# Tuning a minibinder along a strand of SecB

The starting design was a 65-residue minibinder that lay against a strand of its target, the preprotein translocase subunit SecB from Bacillales. All structures and binding effects described here came from computation, not measurement.

Target sequence: MELNSKKYQDLINDIDIDEIILRNLAVNNPSELLQENIQISTEHSISDYRREGDLFKVLTEFVVNGTGSSQDIFSIHFTLEVVYKLDKQYNFENQYFDLFTQNNVPVNVWPFARELVSNLTMRMGLPPLLLPVLRVK

Starting design: MRYKVIIRIKVGGKVYEVTFIIDDAKSLSEVLFKATEKVDELIEKNDIDLFFPDFKITIQLIKLD

Predicted complex (target, then binder):
């Protein structure tokens, strides 16, 4: 099925961020900061979305791990839920929300995830870890 | 301190990688900061689109004597 670009633009114009909510957070910090071989990985994914009346809710997942040569250094795993409010109409087909979830939700949630990771790593006695700046166009 | 840094970004089935040396860092904090600056540079240079529903960024720090 082919999506209508004007109808997608109407969705974008009708939708606003209502809340961004920390739903789950797990932190493990078993090791001291080391002067050895270190690997740091950052992963992001969208785990689920749903409609609840005039709300559109998207669950986003972030995983940050640090490992050394012989041991885990730290792990951070959290879920941020982005809650959007639709002002006018609820008649958009699911494929418009699929596209919105792919193209817009990461941009909206990223600044919050970036701040949280920086804050957590600093509190954990690690250098503040800065996630990359997510640039639009 | 002296580290070899390998950065890998995996997104949309594509892998982007850069390797470089940090020589005169005074702390691991400085090494990590420079590595994160390089991640930003790699994203910009390759016009990497992180809007895909998932991605993975890996920074590997290898201590050199």
């Amino acid at each position: 099925m082919e999506l209508n670009s004007k109808k997608y633009q109407d969705l974008i114009n009708d939708i606003d961020i209502d809340e961004i909510i920390l739903r789950n957070l797990a932190v493990n910090n078993p090791s001291e900061l080391l002067q050895e071989n270190i690997q740091i990985s950052t992963e992001h994914s969208i785990s689920d979305y749903r409609r609840e009346g005039d709300l559109f809710k998207v669950l986003t997942e972030f995983v940050v791990n640090g490992t050394g040569s012989s041991q885990d250094i730290f792990s951070i795993h959290f879920t941020l839920e982005v809650v959007y409010k639709l002002d006018k109409q609820y008649n958009f087909e699911n494929q418009y929300f699929d596209l919105f979830t792919q193209n817009n939700v990461p941009v909206n949630v990223w600044p919050f995830a970036r701040e949280l990771v920086s804050n957590l790593t600093m509190r954990m006695g690690l250098p503040p870890l800065l996630l990359p700046v997510l640039r639009v166009k | 301190m002296r580290y070899k840094v390998i950065i890998r970004i995996k997104v949309g089935g594509k892998v982007y990688e850069v390797t470089f040396i940090i020589d005169d860092a005074k702390s691991l904090s400085e090494v990590l900061f420079k590595a994160t600056e390089k991640v930003d540079e790699l994203i910009e240079k390759n016009d990497i689109d992180l809007f895909f529903p998932d991605f993975k960024i890996t920074i590997q720090l290898i201590k050199l004597d």

The binder's third strand paired with the target's, forming backbone hydrogen bonds from I57, I59 and L61 to target T42, I40 and I38, respectively. Binder K56 added a salt bridge to target E43. In the loop before that strand, F51 rested on target V107 and L134, and F55 on target H44 and W110. The binder's first helix covered a target loop that included P127, L130 and P132.

Each new design was built from the best one so far, the incumbent, and compared with it.

## 1. Positions 33, 51 and 56

Changing F to L at position 33, F to W at position 51 and K to I at position 56 was predicted to be deleterious. The smaller helix residue let go of target L130, and the loop tryptophan traded packing on target V107 and L134 for a backbone hydrogen bond to H44. Isoleucine still touched target E43 but had no charge for a salt bridge. Any of these losses could have mattered.

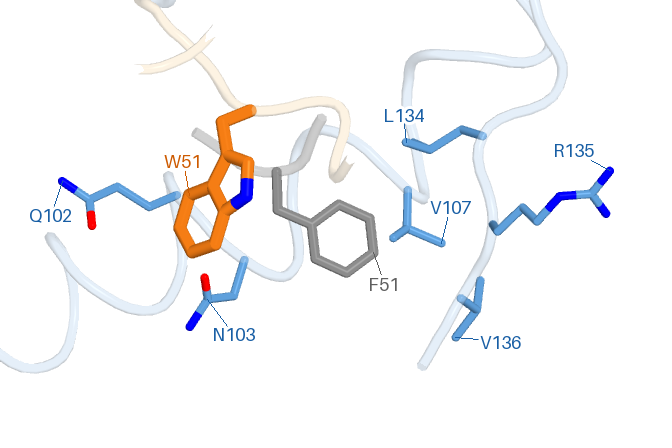
F to W at position 51 near target V107 and L134, with the old side chain gray, the new one orange and target residues blue. Here and below, any dashes link polar atoms that lie close in one sampled model; a bond that most other predictions lack is treated as absent in the text.

## 2. Position 55

With F to Y at position 55, the design was less likely to bind, by the model. Tyrosine kept the backbone bond to target H44 and the packing on H44 and W110, while neighboring binder D54 lost touch with target S45. Such similar contacts left the cost of the hydroxyl largely unexplained.

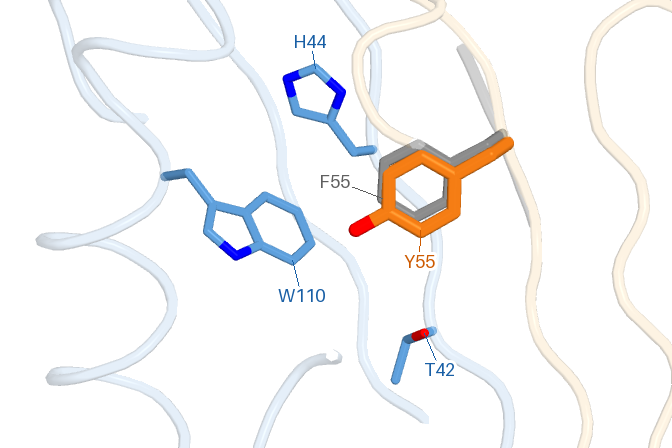
F to Y at position 55, with target T42, H44 and W110.

## 3. Position 51

F to Y at position 51 was predicted to destabilize the complex. The ring left target V107 and L134 for V136, and the residue hydrogen-bonded to the backbone of target K137. That polar contact perhaps did not repay the hydrophobic packing given up, including that of binder L28 on target I38.

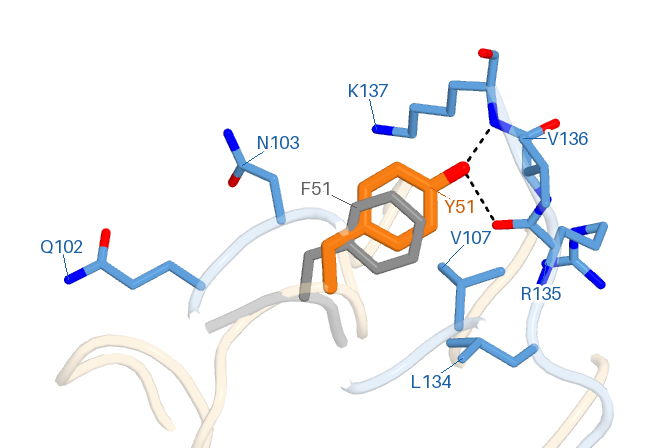
F to Y at position 51, with target V107, L134, V136 and K137.

## 4. Positions 55 and 56

Together, F to W at position 55 and K to A at position 56 were predicted to be deleterious. The larger ring kept its partners and also reached target T42, but alanine could not pair with the charge on target E43. The lost salt bridge was a plausible cause, though neither change was tested alone.

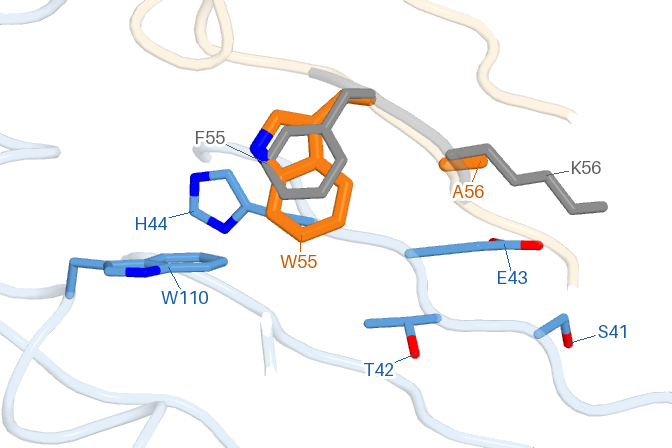
F to W at position 55 and K to A at position 56, with target T42, E43, H44 and W110.

## 5. Positions 59 and 61

I to V at position 59 and L to Q at position 61 made binding less likely, by the model. The binder shifted, and its strand pairing slipped by two residues: V59 bonded to target I38 instead of I40, and Q61 to target E36 instead of I38. Binder F55 also came away from target H44. The original side chains may have helped hold the strands in register.

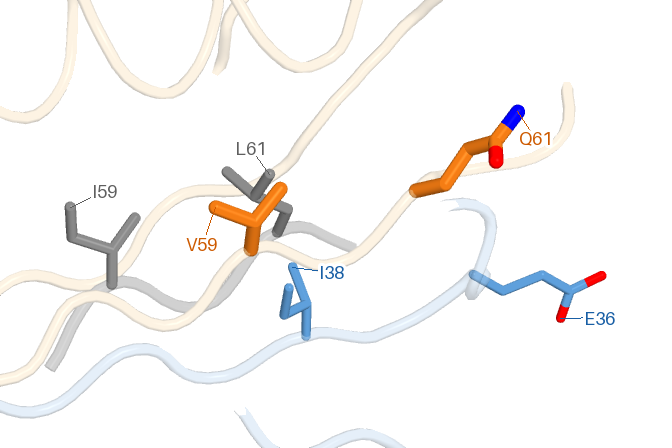
I to V at position 59 and L to Q at position 61 near target E36 and I38, with the old binder overlaid on the new pose.

## 6. Positions 3, 51 and 55

This design combined Y to R at position 3, F to Y at position 51 and F to L at position 55, and the predicted effect was destabilizing. Arginine, on the first strand, gained hydrogen bonds to the backbone of target Q35 and E36. However, Y51 found no lasting partner, and L55 packed against target H44 and W110 without the backbone bond. A looser loop may have outweighed the gain.

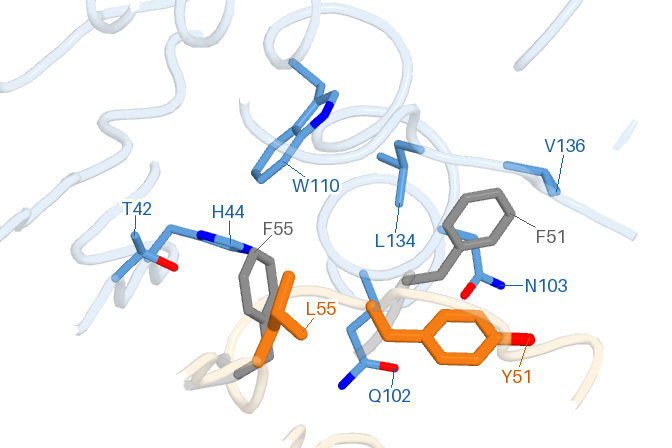
F to Y at position 51 and F to L at position 55, with target H44, W110 and L134.

## 7. Position 61

On its own, L to N at position 61 was predicted to be strongly deleterious. The binder shifted, this residue's backbone partner switched from target I38 to E36, and binder F55 lost target H44. Since design 5 slipped the same way, a polar side chain here seemed to disfavor the original strand register.

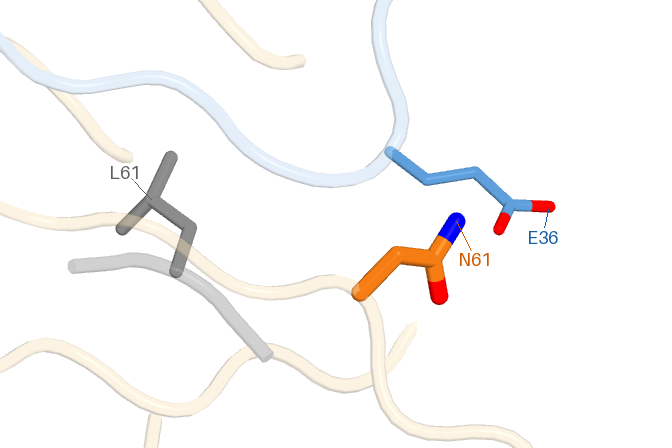
L to N at position 61 near target E36, with the old binder overlaid on the new pose.

## 8. Positions 32 and 33

L to V at position 32 with F to K at position 33 was predicted to be neutral. On the helix, the shorter valine kept target P127 but no longer reached I40, and lysine did not replace the ring's contact with target L130. These contacts appeared dispensable in this setting. The starting design remained the incumbent.

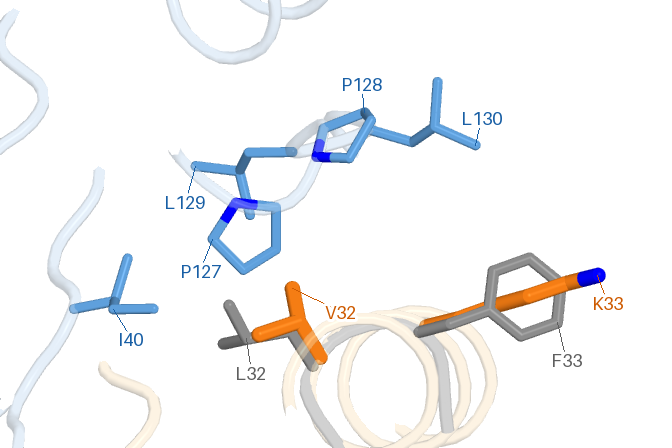
L to V at position 32 and F to K at position 33, with target I40, P127 and L130.

## 9. Positions 50, 55 and 60

L to M at position 50, F to Y at position 55 and Q to T at position 60 were predicted to stabilize the complex, and this design became the incumbent. Where leucine had only grazed the target, the longer, flexible methionine settled against target W110, P132 and L134 and made a backbone hydrogen bond to H44. Threonine, well suited to strands, hydrogen-bonded to target Q39, while Y55 lay against target E43 and H44. Because the tyrosine had been unfavorable alone, the gain probably came from the other changes or from the combination.

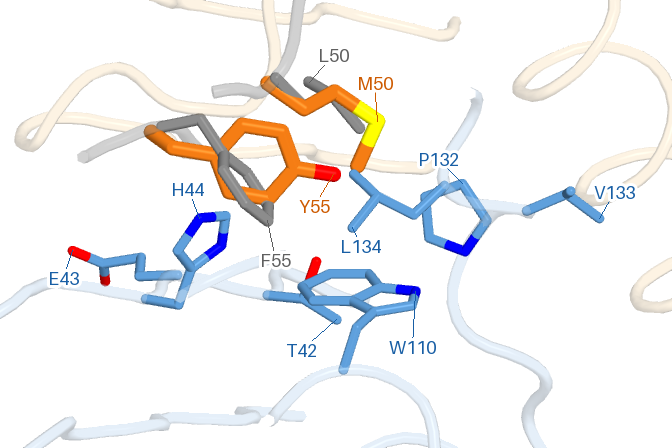
L to M at position 50 and F to Y at position 55, with target H44, W110, P132 and L134.

## 10. Positions 44, 51 and 61

By the model, binding became less likely with E to D at position 44, F to K at position 51 and L to F at position 61. The shorter acid lost its salt bridge to target R135, and lysine left target P106 and L134 for V136. F61 gained packing on target I38 and I40, but binder L32 lost its own contact with I40. No single change could be blamed.

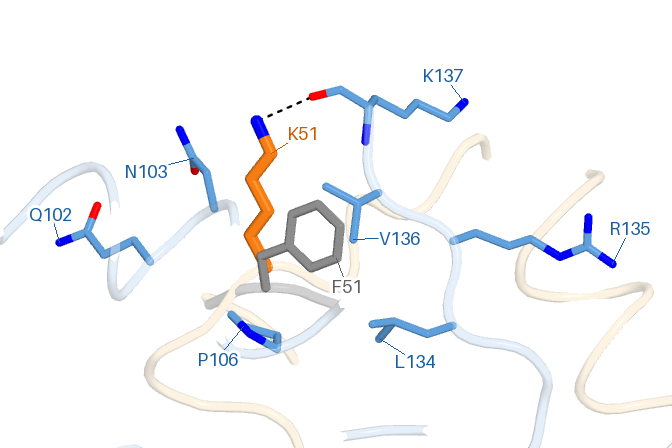
F to K at position 51, with target P106, L134 and V136.

## 11. Positions 40 and 61

The pairing of D to N at position 40 with L to I at position 61 was predicted to be deleterious. Isoleucine preserved the strand bond to target I38, but asparagine lost the hydrogen bond to the backbone of target V133, and other helix contacts loosened. A charged carboxylate may have been the better acceptor there, although a cost from isoleucine could not be excluded.

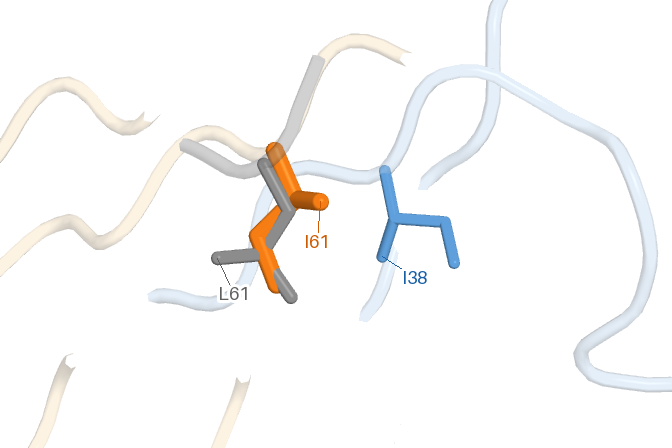
L to I at position 61, with target I38.

## 12. Position 58

T to I at position 58 was predicted to be neutral and was not kept. Both branched side chains rested on target Q39, suggesting that the threonine hydroxyl contributed little at this point on the strand.

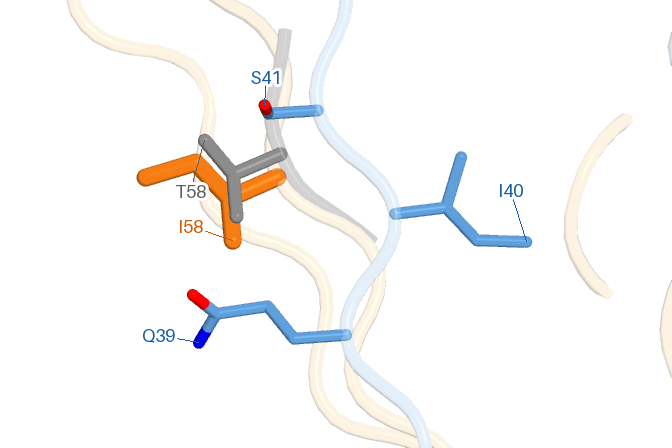
T to I at position 58, with target Q39, I40 and S41.

## 13. Position 56

After a change of K to L at position 56, the design was far less likely to bind, by the model. Leucine touched target E43 without a salt bridge. The adjoining loop also rearranged: binder P53 met target S45 and I46, while M50 lost target H44, W110 and P132. Lysine may therefore have supported the loop's placement as well as matching a charge.

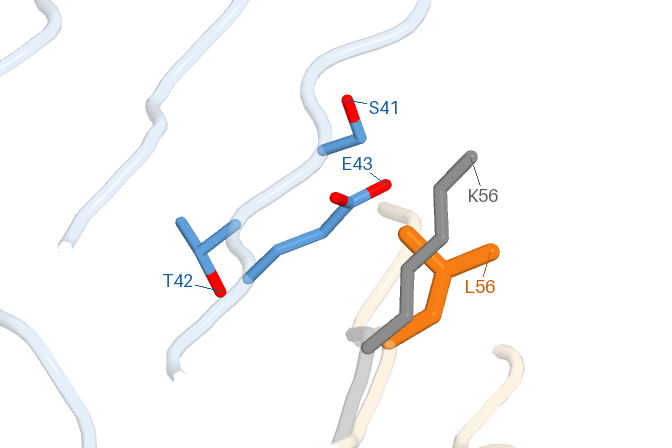
K to L at position 56, with target S41, T42 and E43.

## 14. Positions 51 and 62

F to W at position 51 and I to M at position 62 were predicted to be beneficial, and both were carried forward. Phenylalanine had touched target P106 and L134, whereas the broader tryptophan occupied a largely hydrophobic site formed by target H44, S45, I46, F62, P106, V109 and W110. Binder M62 simply kept the contact with target N37, so tryptophan was the likelier contributor, though it was not isolated. It had not found this site in design 1, which suggested that its neighbors mattered.

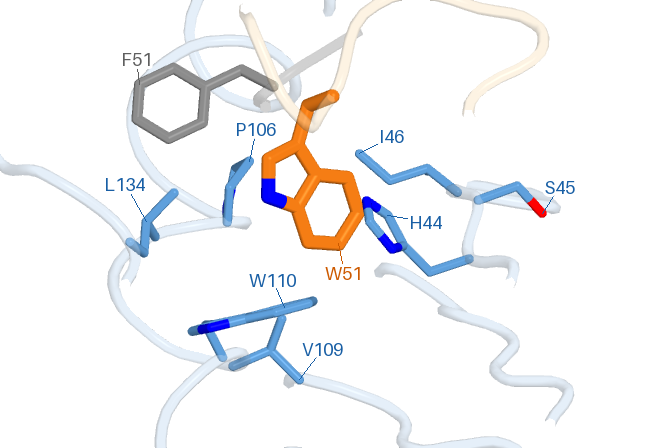
F to W at position 51, with target H44, I46, P106, V109 and W110.

## 15. Positions 32, 47 and 63

Combining L to V at position 32, D to Q at position 47 and K to Q at position 63 was predicted to destabilize the complex. Valine lost target I40 and L129, Q47 touched target R135 in place of a salt bridge to K137, and Q63 gave up the hydrogen bond to target Q35. Binder W51 also lost some packing. Valine had been tolerated in design 8, which tentatively pointed toward the two removed charges.

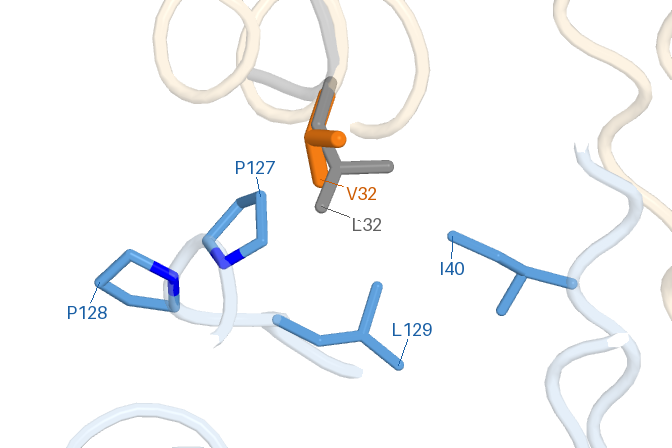
L to V at position 32, with target I40, P127 and L129.

## 16. Position 57

I to V at position 57 made binding more likely, by the model, and gave a new incumbent. Valine, one carbon smaller and also at home in a strand, kept the backbone bond to target T42 but no longer touched target P132. The contacts did not explain the improvement.

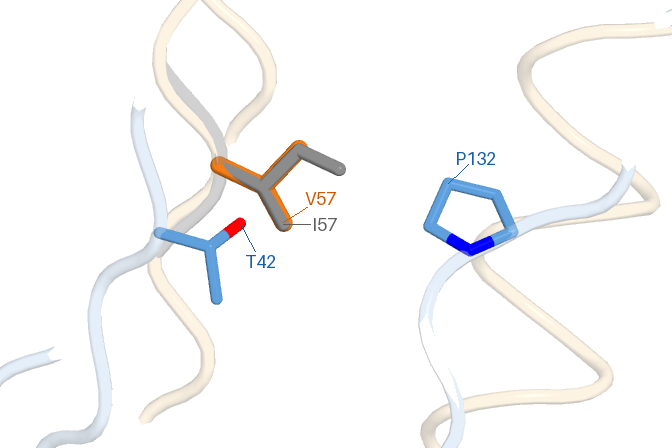
I to V at position 57, with target T42 and P132.

## 17. Position 44

The prediction for E to D at position 44 was neutral, so the incumbent stayed. The shorter helix residue retained both its packing and its salt bridge with target R135, unlike in design 10. Either acid apparently served in this background.

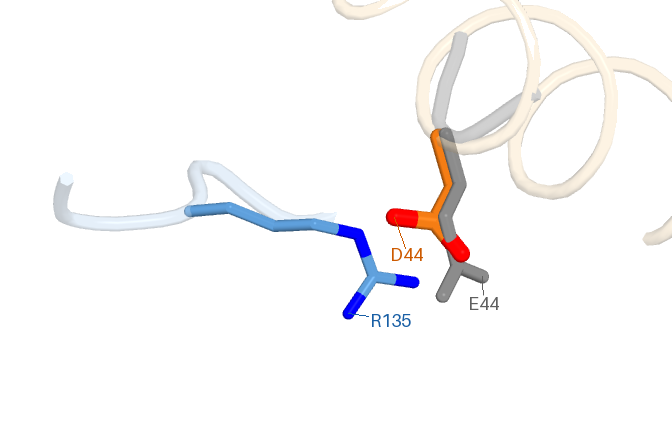
E to D at position 44, with target R135.

## What the predictions favored

The best design overall was design 16: MRYKVIIRIKVGGKVYEVTFIIDDAKSLSEVLFKATEKVDELIEKNDIDMWFPDYKVTITLMKLD

It carried M50, W51, Y55, V57, T60 and M62 as its changes and was far more likely to bind than the starting design, by the model. Its interface was predicted with confidence.

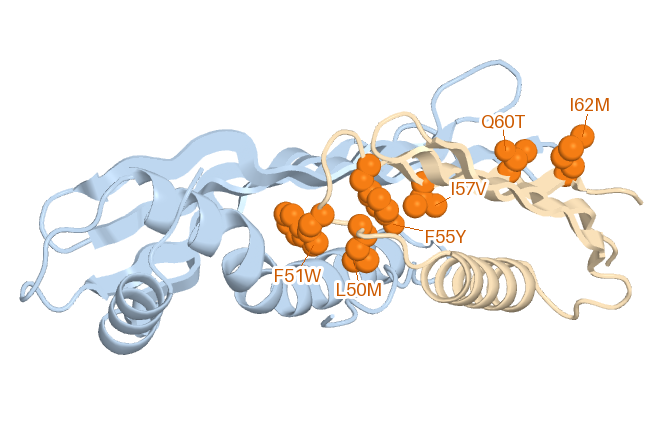
The final complex, with the target pale blue, the binder pale orange and side chains that differ from the start as orange spheres.

The predictions favored a binder strand paired through positions 57, 59 and 61 with target T42, I40 and I38. Valine was preferred to isoleucine at 57, and every design that replaced leucine at 61 fared worse. Position 58 accepted threonine or isoleucine, and threonine at 60 supplied a hydrogen bond to target Q39.

In the binder's loop, they favored large hydrophobic side chains near target W110, namely methionine at 50 and tryptophan at 51, though each arrived with other changes. Along the helix, L32, V39 and I43 covered the target's proline-rich loop. Acids at binder positions 40, 44 and 47 met the target's V133 backbone, R135 and K137, respectively.

The clearest things to avoid were a polar amide at 61, which came with a slipped strand, and a nonpolar residue at 56. Lysine was preferred there in every comparison, even though the final model showed it only packing on target E43, without the earlier salt bridge.